# Substitutions in a minibinder against small ribosomal subunit protein uS7

Target, small ribosomal subunit protein uS7: MSRRKQAKKRDVLPDSKFNDIIVTKFINGLMVDGKKSVAENIFYSAIEEIEKETNESGYEIFKRAMENVKPQVEVRSRRIGGATYQVPVEVRKERQQTLAIRWLVKYTRDRKEYGMILKLKKELIAAANNEGGSIKKKDDTYKMAEANRAFAHYKW

Starting minibinder: SKEKIKEIIAELAEAAKKAKSEKEAVESLKSHAAELKRRYPGYEPAIEFLLQNAIAKVREIAAERKRRSQ

Structure prediction before any mutation:
Amino acid sequence: MSRRKQAKKRDVLPDSKFNDIIVTKFINGLMVDGKKSVAENIFYSAIEEIEKETNESGYEIFKRAMENVKPQVEVRSRRIGGATYQVPVEVRKERQQTLAIRWLVKYTRDRKEYGMILKLKKELIAAANNEGGSIKKKDDTYKMAEANRAFAHYKW
Amino acid sequence: SKEKIKEIIAELAEAAKKAKSEKEAVESLKSHAAELKRRYPGYEPAIEFLLQNAIAKVREIAAERKRRSQ
């Protein structure tokens, strides 16, 4: 529940390995039940596994995945005449990062492989190549936005 | 992508125009949307969105005609 004053945006500290605030934010997004050390192990182990598989910096793969997933448009539910519709809206830059983390974590968890380390490795590699559930979510959102715009201009 | 969206809209609009009643138009729109989802993989969310808007439009037109005929 919100406090009596608007919460001051607290500084998120950079992670200890890459000195990157985005890594800390991603780890926080992975965290379940406040178990930060479990989320850290999942993230850093996945980065190592990515490096073994790709022979590239796992950190660079992670950054590419994040950038690829960032949406400029999202959909929000609107209630119109008793029905609930998906309506596309423009996304501010800071929220683009938040959505990218949220989608990467969600579609990692939705994967069918055994164990979070393997799931995260595969989703990050896929997203870095513009593939996977996170990218599909972004693409579906963009197709809905395009359809909305085209339908509004069509003469029936 | 843009071309595919235009093709989908045109097919739905044509199906609605050929129908002889509001009920037939809605049924035809649903049938064509199902086929379009098979023909355009990856566009299922966009096609469902377009279907609902097309149904709403058909019902709006039918209601307007009824008011004008009174």

All structures were computed rather than measured, so every effect on binding is a prediction.

## Step 1: G42K and K57Q

With G42K and K57Q, the modelled interface deteriorated sharply from the starting design, which remained the reference. Binder Gly42, in a loop, had made a backbone hydrogen bond to target Lys143, and Lys57, in helix 3, had rested against target Trp156. The variant could not be placed reliably. A second lysine near target Lys143 may have been repelled, although neither substitution was tested alone.

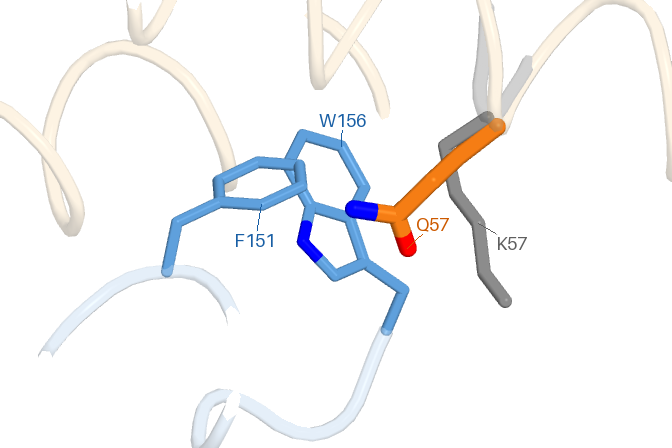
K57Q near target Phe151 and Trp156, overlaid on the reference pose, with the old side chain gray, the new one orange and target residues blue. Throughout, dashed lines are the polar contacts of just the one model drawn; some don't hold up in repeat predictions, and the text doesn't count them.

## Step 2: K2L and E14A

K2L and E14A, both in helix 1, gave a better predicted binder, which became the reference. Binder Lys2 had grazed target Glu146, and leucine also brushed Ala150. Position 14 had no persistent contact as either residue, while binder Ala46 lost its packing against target Lys143. These contacts did not explain the gain.

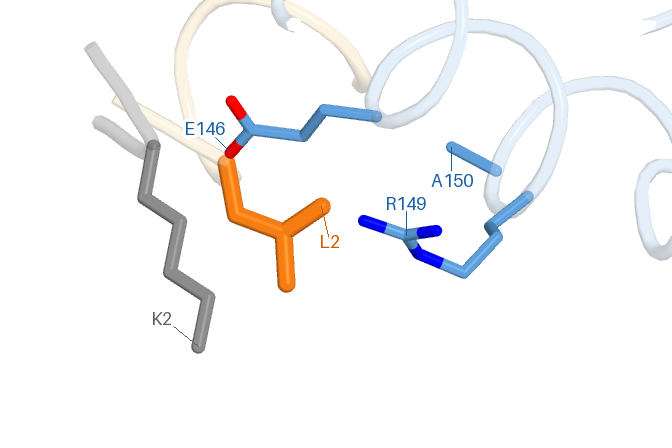
K2L beside target Glu146, Arg149 and Ala150.

## Step 3: A10Y and G42Y

A10Y with G42Y was predicted to diminish binding greatly and was discarded. Binder Ala10 had lain just within reach of target Tyr154, and Gly42 had bonded to target Lys143. No dependable pose emerged. Glycine permits backbone angles that other residues disfavor, so both replacements at position 42 may have strained the loop.

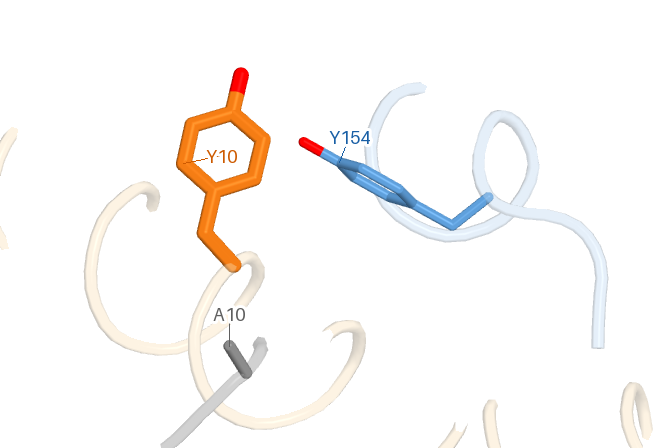
A10Y beside target Tyr154.

## Step 4: S1G and E60R

The modelled interaction grew weaker with S1G and E60R, and the reference was kept. The binder's first residue still skimmed target Glu146, and Arg60, like glutamate, hydrogen-bonded to target Tyr85. Binder Leu2 and Ala46 gained packing on target Glu146 and Lys143, respectively, but Asn53 lost its hydrogen bond to the backbone of target Gln86. That loss may have outweighed the gains.

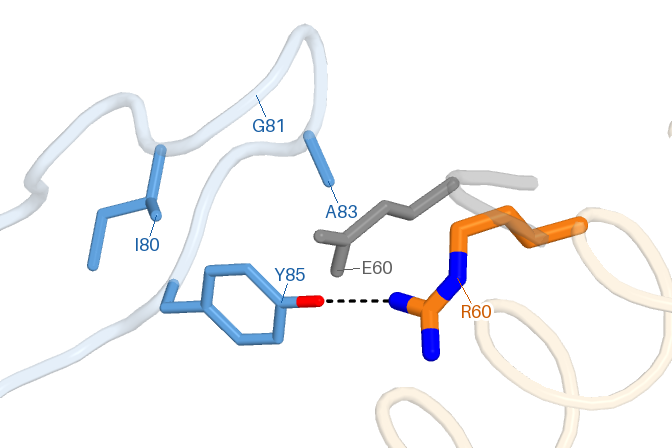
E60R among target Ile80, Gly81, Ala83 and Tyr85.

## Step 5: S1K and L2Y

S1K with L2Y was far inferior by the score and was not retained. Binder Lys1 lacked serine's faint contact with target Glu146, whereas Tyr2 packed against that residue in place of leucine's light contacts with Glu146 and Ala150. Such modest changes did not account for the size of the decline.

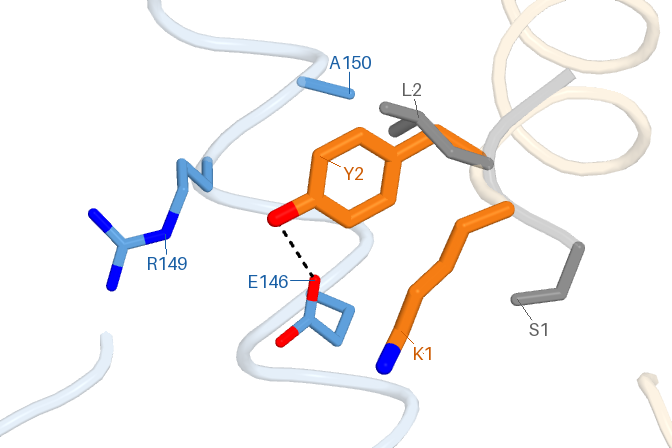
L2Y and S1K near target Glu146, Arg149 and Ala150.

## Step 6: S1H and K57H

Introducing S1H and K57H produced a much poorer predicted binder, leaving the reference in place. Binder Ser1 had been peripheral, whereas Lys57 had lain against target Trp156. The variant's position was uncertain. Histidine, like glutamine in step 1, lacks lysine's long, positively charged chain, which may suit the tryptophan ring.

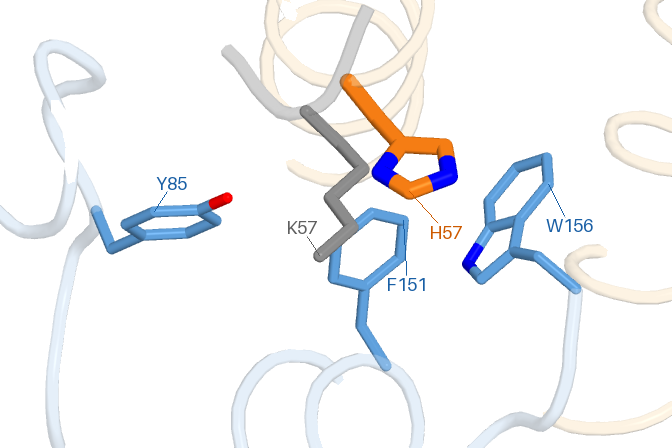
K57H near target Tyr85, Phe151 and Trp156.

## Step 7: F49L and A54S

F49L and A54S improved the modelled interface and were carried forward. In binder helix 3, Leu49 kept phenylalanine's contacts with target Gln86, Met144 and Asn148 but not Ala147, and Ser54 still met target Trp156. Packing appeared elsewhere, with binder Ala16, Pro45 and Ala46 reaching target Trp156, Met144 and Lys143, respectively. The smaller leucine may have let the binder settle closer, although its effect was not isolated.

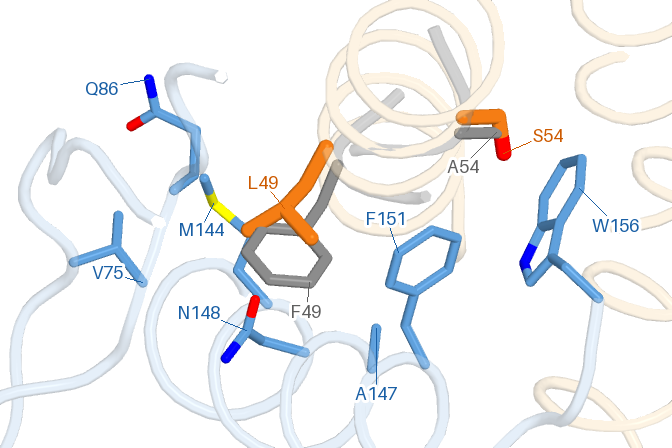
F49L and A54S with target Gln86, Met144, Ala147, Asn148, Phe151 and Trp156.

## Step 8: Y40F and N53A

Y40F and N53A made the modelled interaction much weaker, and both were dropped. Binder Tyr40, in a loop, had no lasting target contact. Asn53, however, had packed against target Tyr85 and Phe151 and hydrogen-bonded to the Gln86 backbone. No convincing pose remained, plausibly because alanine cannot form that side-chain bond.

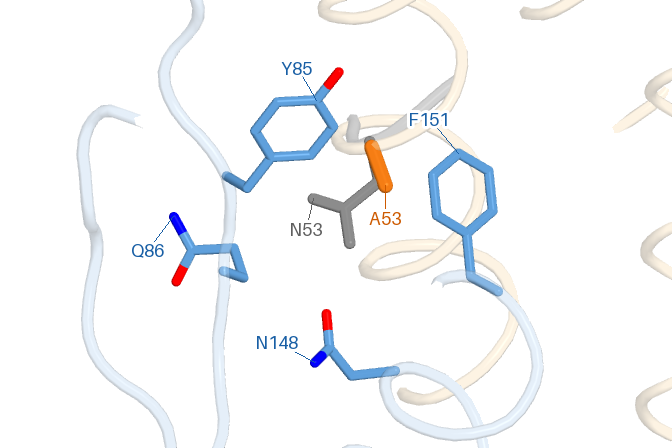
N53A overlaid on the reference pose near target Tyr85, Gln86, Asn148 and Phe151.

## Step 9: I9E and L50Q

The pair I9E and L50Q was rejected after the modelled interface deteriorated severely. Binder Ile9 had covered target Ala150, Phe151 and Tyr154, and Leu50 had covered target Ala147 and Phe151. The variant found no well-defined placement. Burying charged or polar groups against this hydrophobic patch would probably cost hydration with little in return.

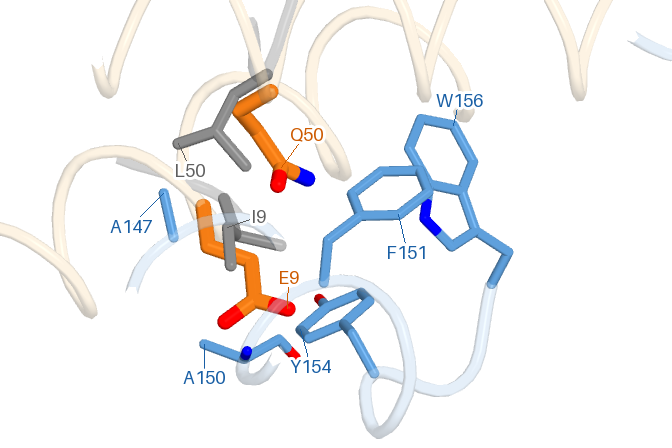
I9E and L50Q overlaid on the reference pose near target Ala147, Ala150, Phe151, Tyr154 and Trp156.

## Step 10: K17R and S54E

K17R and S54E yielded a far poorer predicted binder, so the reference stood. Binder Lys17 had only brushed target Lys155 and Trp156, while Ser54 had sat against Trp156. The resulting pose was unreliable. A larger, negatively charged side chain at position 54 may have been difficult to accommodate beside the aromatic ring.

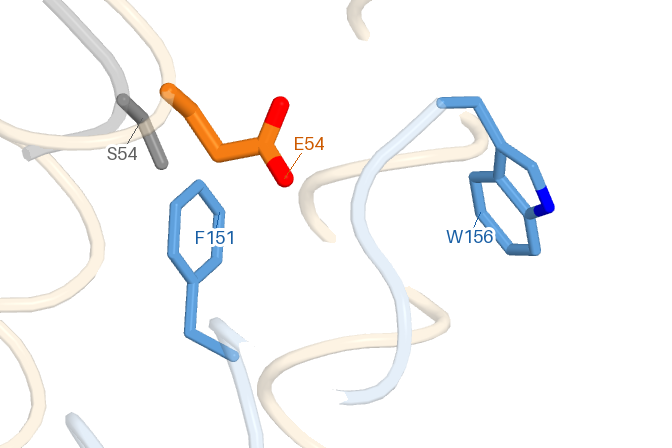
S54E beside target Phe151 and Trp156.

## Step 11: L49E and A56S

Predicted binding diminished steeply with L49E and A56S, and neither was kept. Binder Leu49 had nestled against target Gln86, Met144 and Asn148, and Ala56 against target Tyr85. The complex could not be modelled with confidence. Both substitutions added polarity at packing positions, and a partly buried charge at 49 seemed the likelier liability.

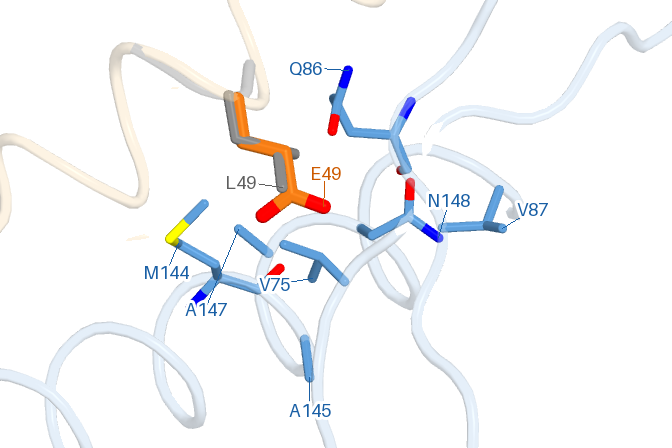
L49E overlaid on the reference pose among target Val75, Gln86, Met144, Ala147 and Asn148.

## Step 12: A10W and N53M

A10W combined with N53M was markedly inferior by the score and was set aside. Tryptophan added bulk where binder Ala10 had grazed target Tyr154, and methionine removed the amide linking Asn53 to the backbone of target Gln86. No trustworthy pose was obtained. Either could have been responsible, as each resembled an earlier costly substitution at the same position.

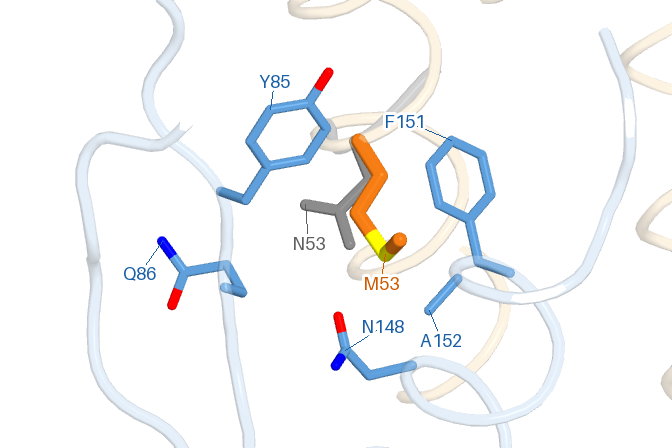
N53M overlaid on the reference pose near target Tyr85, Gln86, Asn148 and Phe151.

## Step 13: L2K and K57R

L2K and K57R left the modelled interaction essentially unchanged, and the reference was retained. Binder Leu2 had by then made a backbone hydrogen bond to target Glu146, against which lysine packed instead. Arg57 kept the contact with target Trp156 and added Phe151. This tolerance was consistent with position 57 preferring a long, cationic side chain.

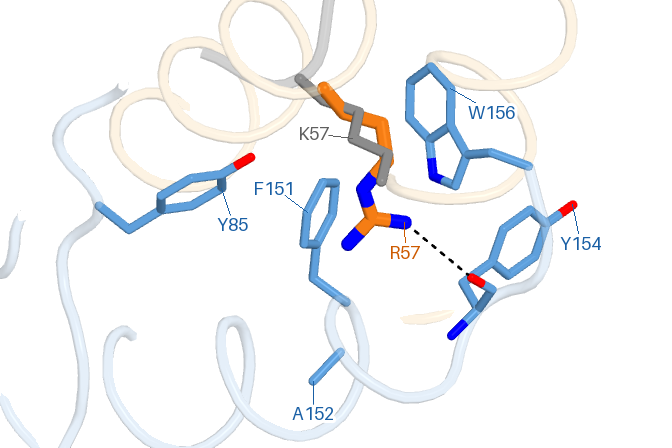
K57R near target Tyr85, Phe151, Tyr154 and Trp156.

## Step 14: P45L and L49F

With P45L and the reversion L49F, the design was a poorer predicted binder and went no further. Binder Leu45 met target Asp140 and Met144 as proline had, and Phe49 added target Val75 to leucine's contacts. The contacts offered no clear explanation, although the outcome agreed with the preference for leucine at 49 suggested by step 7.

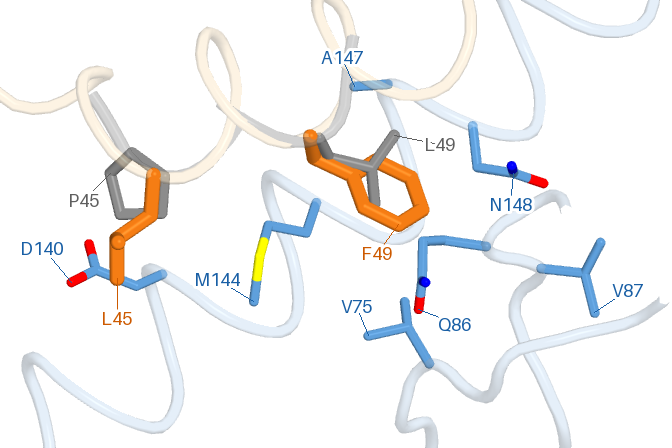
L49F and P45L near target Val75, Gln86, Asp140, Met144 and Asn148.

## Step 15: S54Q and E60S

The modelled interface deteriorated with S54Q and E60S, which were not adopted. Binder Gln54 reached target Phe151 as well as Trp156, but Ala16 lost its packing on Trp156. Ser60 gave up glutamate's hydrogen bond to target Tyr85 and merely skimmed Gly81 and Ala83. Serine was probably too short, while glutamine may have crowded the tryptophan.

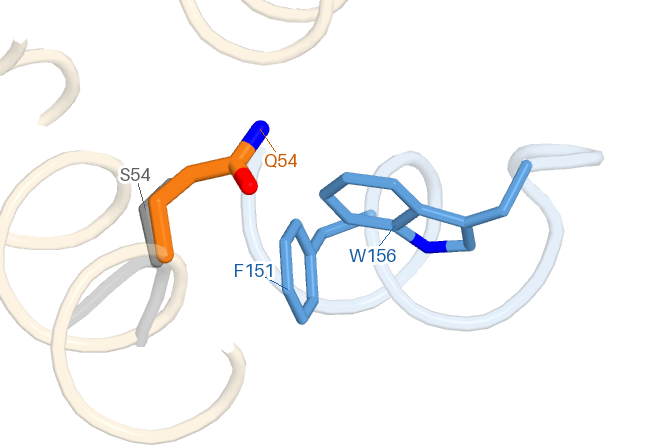
S54Q beside target Phe151 and Trp156.

## Step 16: L49Y and V58F

L49Y and V58F were predicted to diminish binding, and the reference was unchanged. Binder Tyr49 added packing on target Ala147 and hydrogen bonds to Asn148 and the Gln86 backbone, while Phe58 lost valine's slight contact with target Trp156. Binder Pro45 and Ala46 also lost the contacts gained in step 7, suggesting that an aromatic ring at 49 could hinder nearby packing.

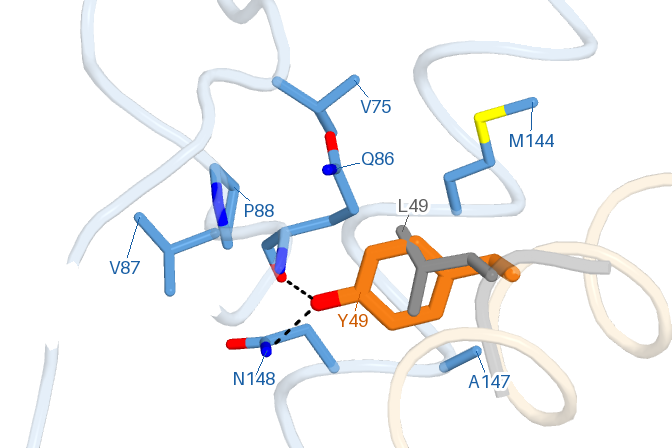
L49Y among target Val75, Gln86, Met144, Ala147 and Asn148.

## Step 17: A46N and E60Q

A46N and E60Q strengthened the modelled interaction, and this variant became the reference. Binder Ala46 had simply packed against target Lys143. Asparagine also touched target Ala147 and hydrogen-bonded to Glu146 and the Lys143 backbone, while binder Pro45 gained contact with Lys143. Gln60 preserved the bond to target Tyr85. The new bonds at 46 were the likelier source of the gain, although the substitutions came together.

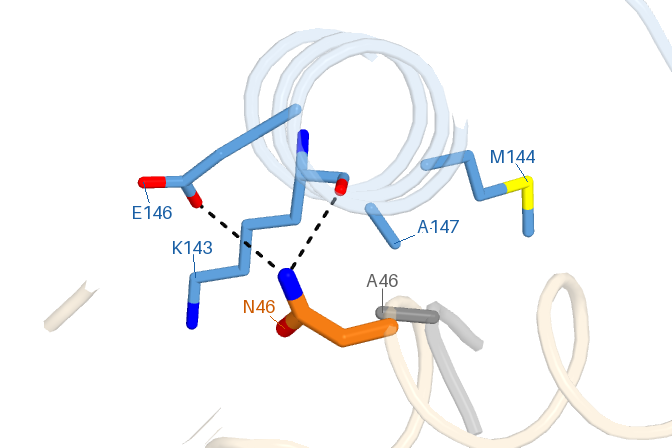
A46N with target Lys143, Met144, Glu146 and Ala147.

## Step 18: A13H and N53A

A13H with N53A gave a much poorer predicted binder and was discarded. Binder Ala13, in helix 1, had fitted against target Tyr154 and Trp156, and Asn53 had packed against target Tyr85, Gln86 and Phe151 while bonding to the Gln86 backbone. As with both earlier replacements of Asn53, no secure pose was found.

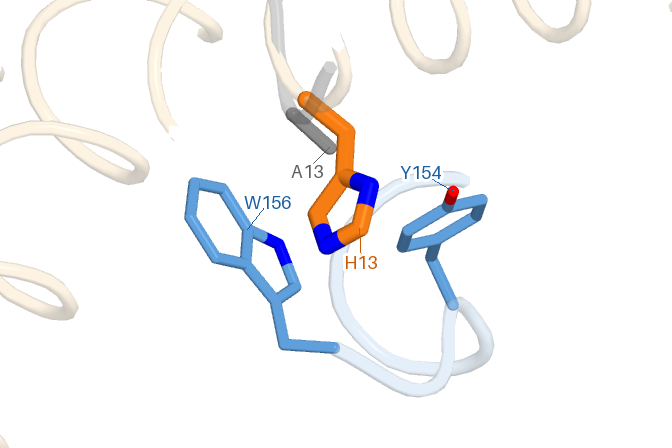
A13H overlaid on the reference pose beside target Tyr154 and Trp156.

## Step 19: A13H and N46A

A13H and N46A were inferior by the score and did not replace the reference. Binder His13 kept alanine's packing and added a hydrogen bond to target Tyr154. Ala46 lost both of asparagine's hydrogen bonds and the contact with target Ala147, and binder Pro45 no longer met target Lys143, which together may explain the decline. Because a pose survived with His13, N53A was the more probable cause of the larger loss in step 18.

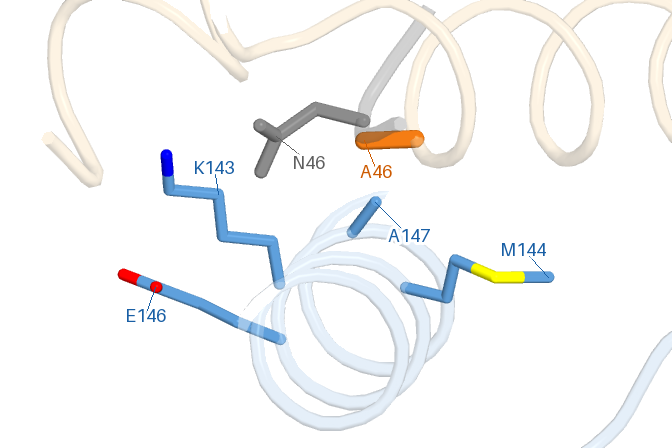
N46A with target Lys143, Met144, Glu146 and Ala147.

## Final design and target preferences

The best design came from step 17 and carried K2L, E14A, A46N, F49L, A54S and E60Q. It was a far better predicted binder than the starting design, with a confidently modelled interface.

Final sequence: SLEKIKEIIAELAAAAKKAKSEKEAVESLKSHAAELKRRYPGYEPNIELLLQNSIAKVRQIAAERKRRSQ

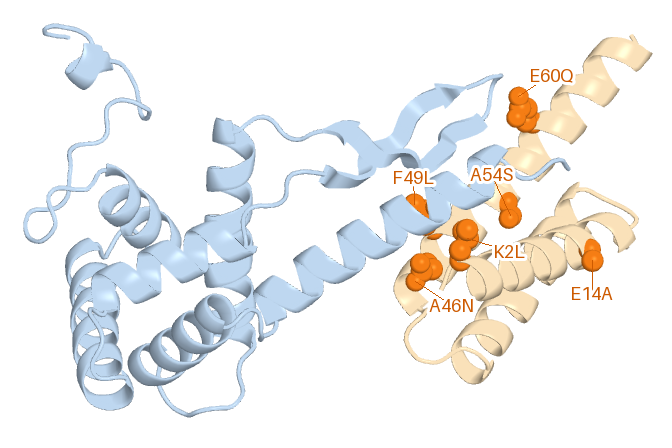
The final complex, with the target pale blue, the binder pale orange and side chains that differ from the start shown as orange spheres.

Because substitutions were paired, preferences at single positions remained inferences. The predictions favored hydrophobic Ile9 and Leu50 on the binder, together covering target Ala147, Ala150, Phe151 and Tyr154, and leucine at binder position 49 against target Met144 and its neighbors. Target Trp156 was best surrounded by small binder residues at 13 and 54 and a long cationic one at 57.

The favored polar anchors were binder Gly42 to target Lys143, Asn46 to target Glu146 and the Lys143 backbone, Asn53 to the target Gln86 backbone, and glutamine or glutamate at 60 to target Tyr85. The predictions argued against replacing binder Gly42 or Asn53, placing charged or polar groups at 9, 49 or 50, and adding bulk at 10, 49 or 54. Extra contacts from a larger side chain often came without any gain in predicted binding.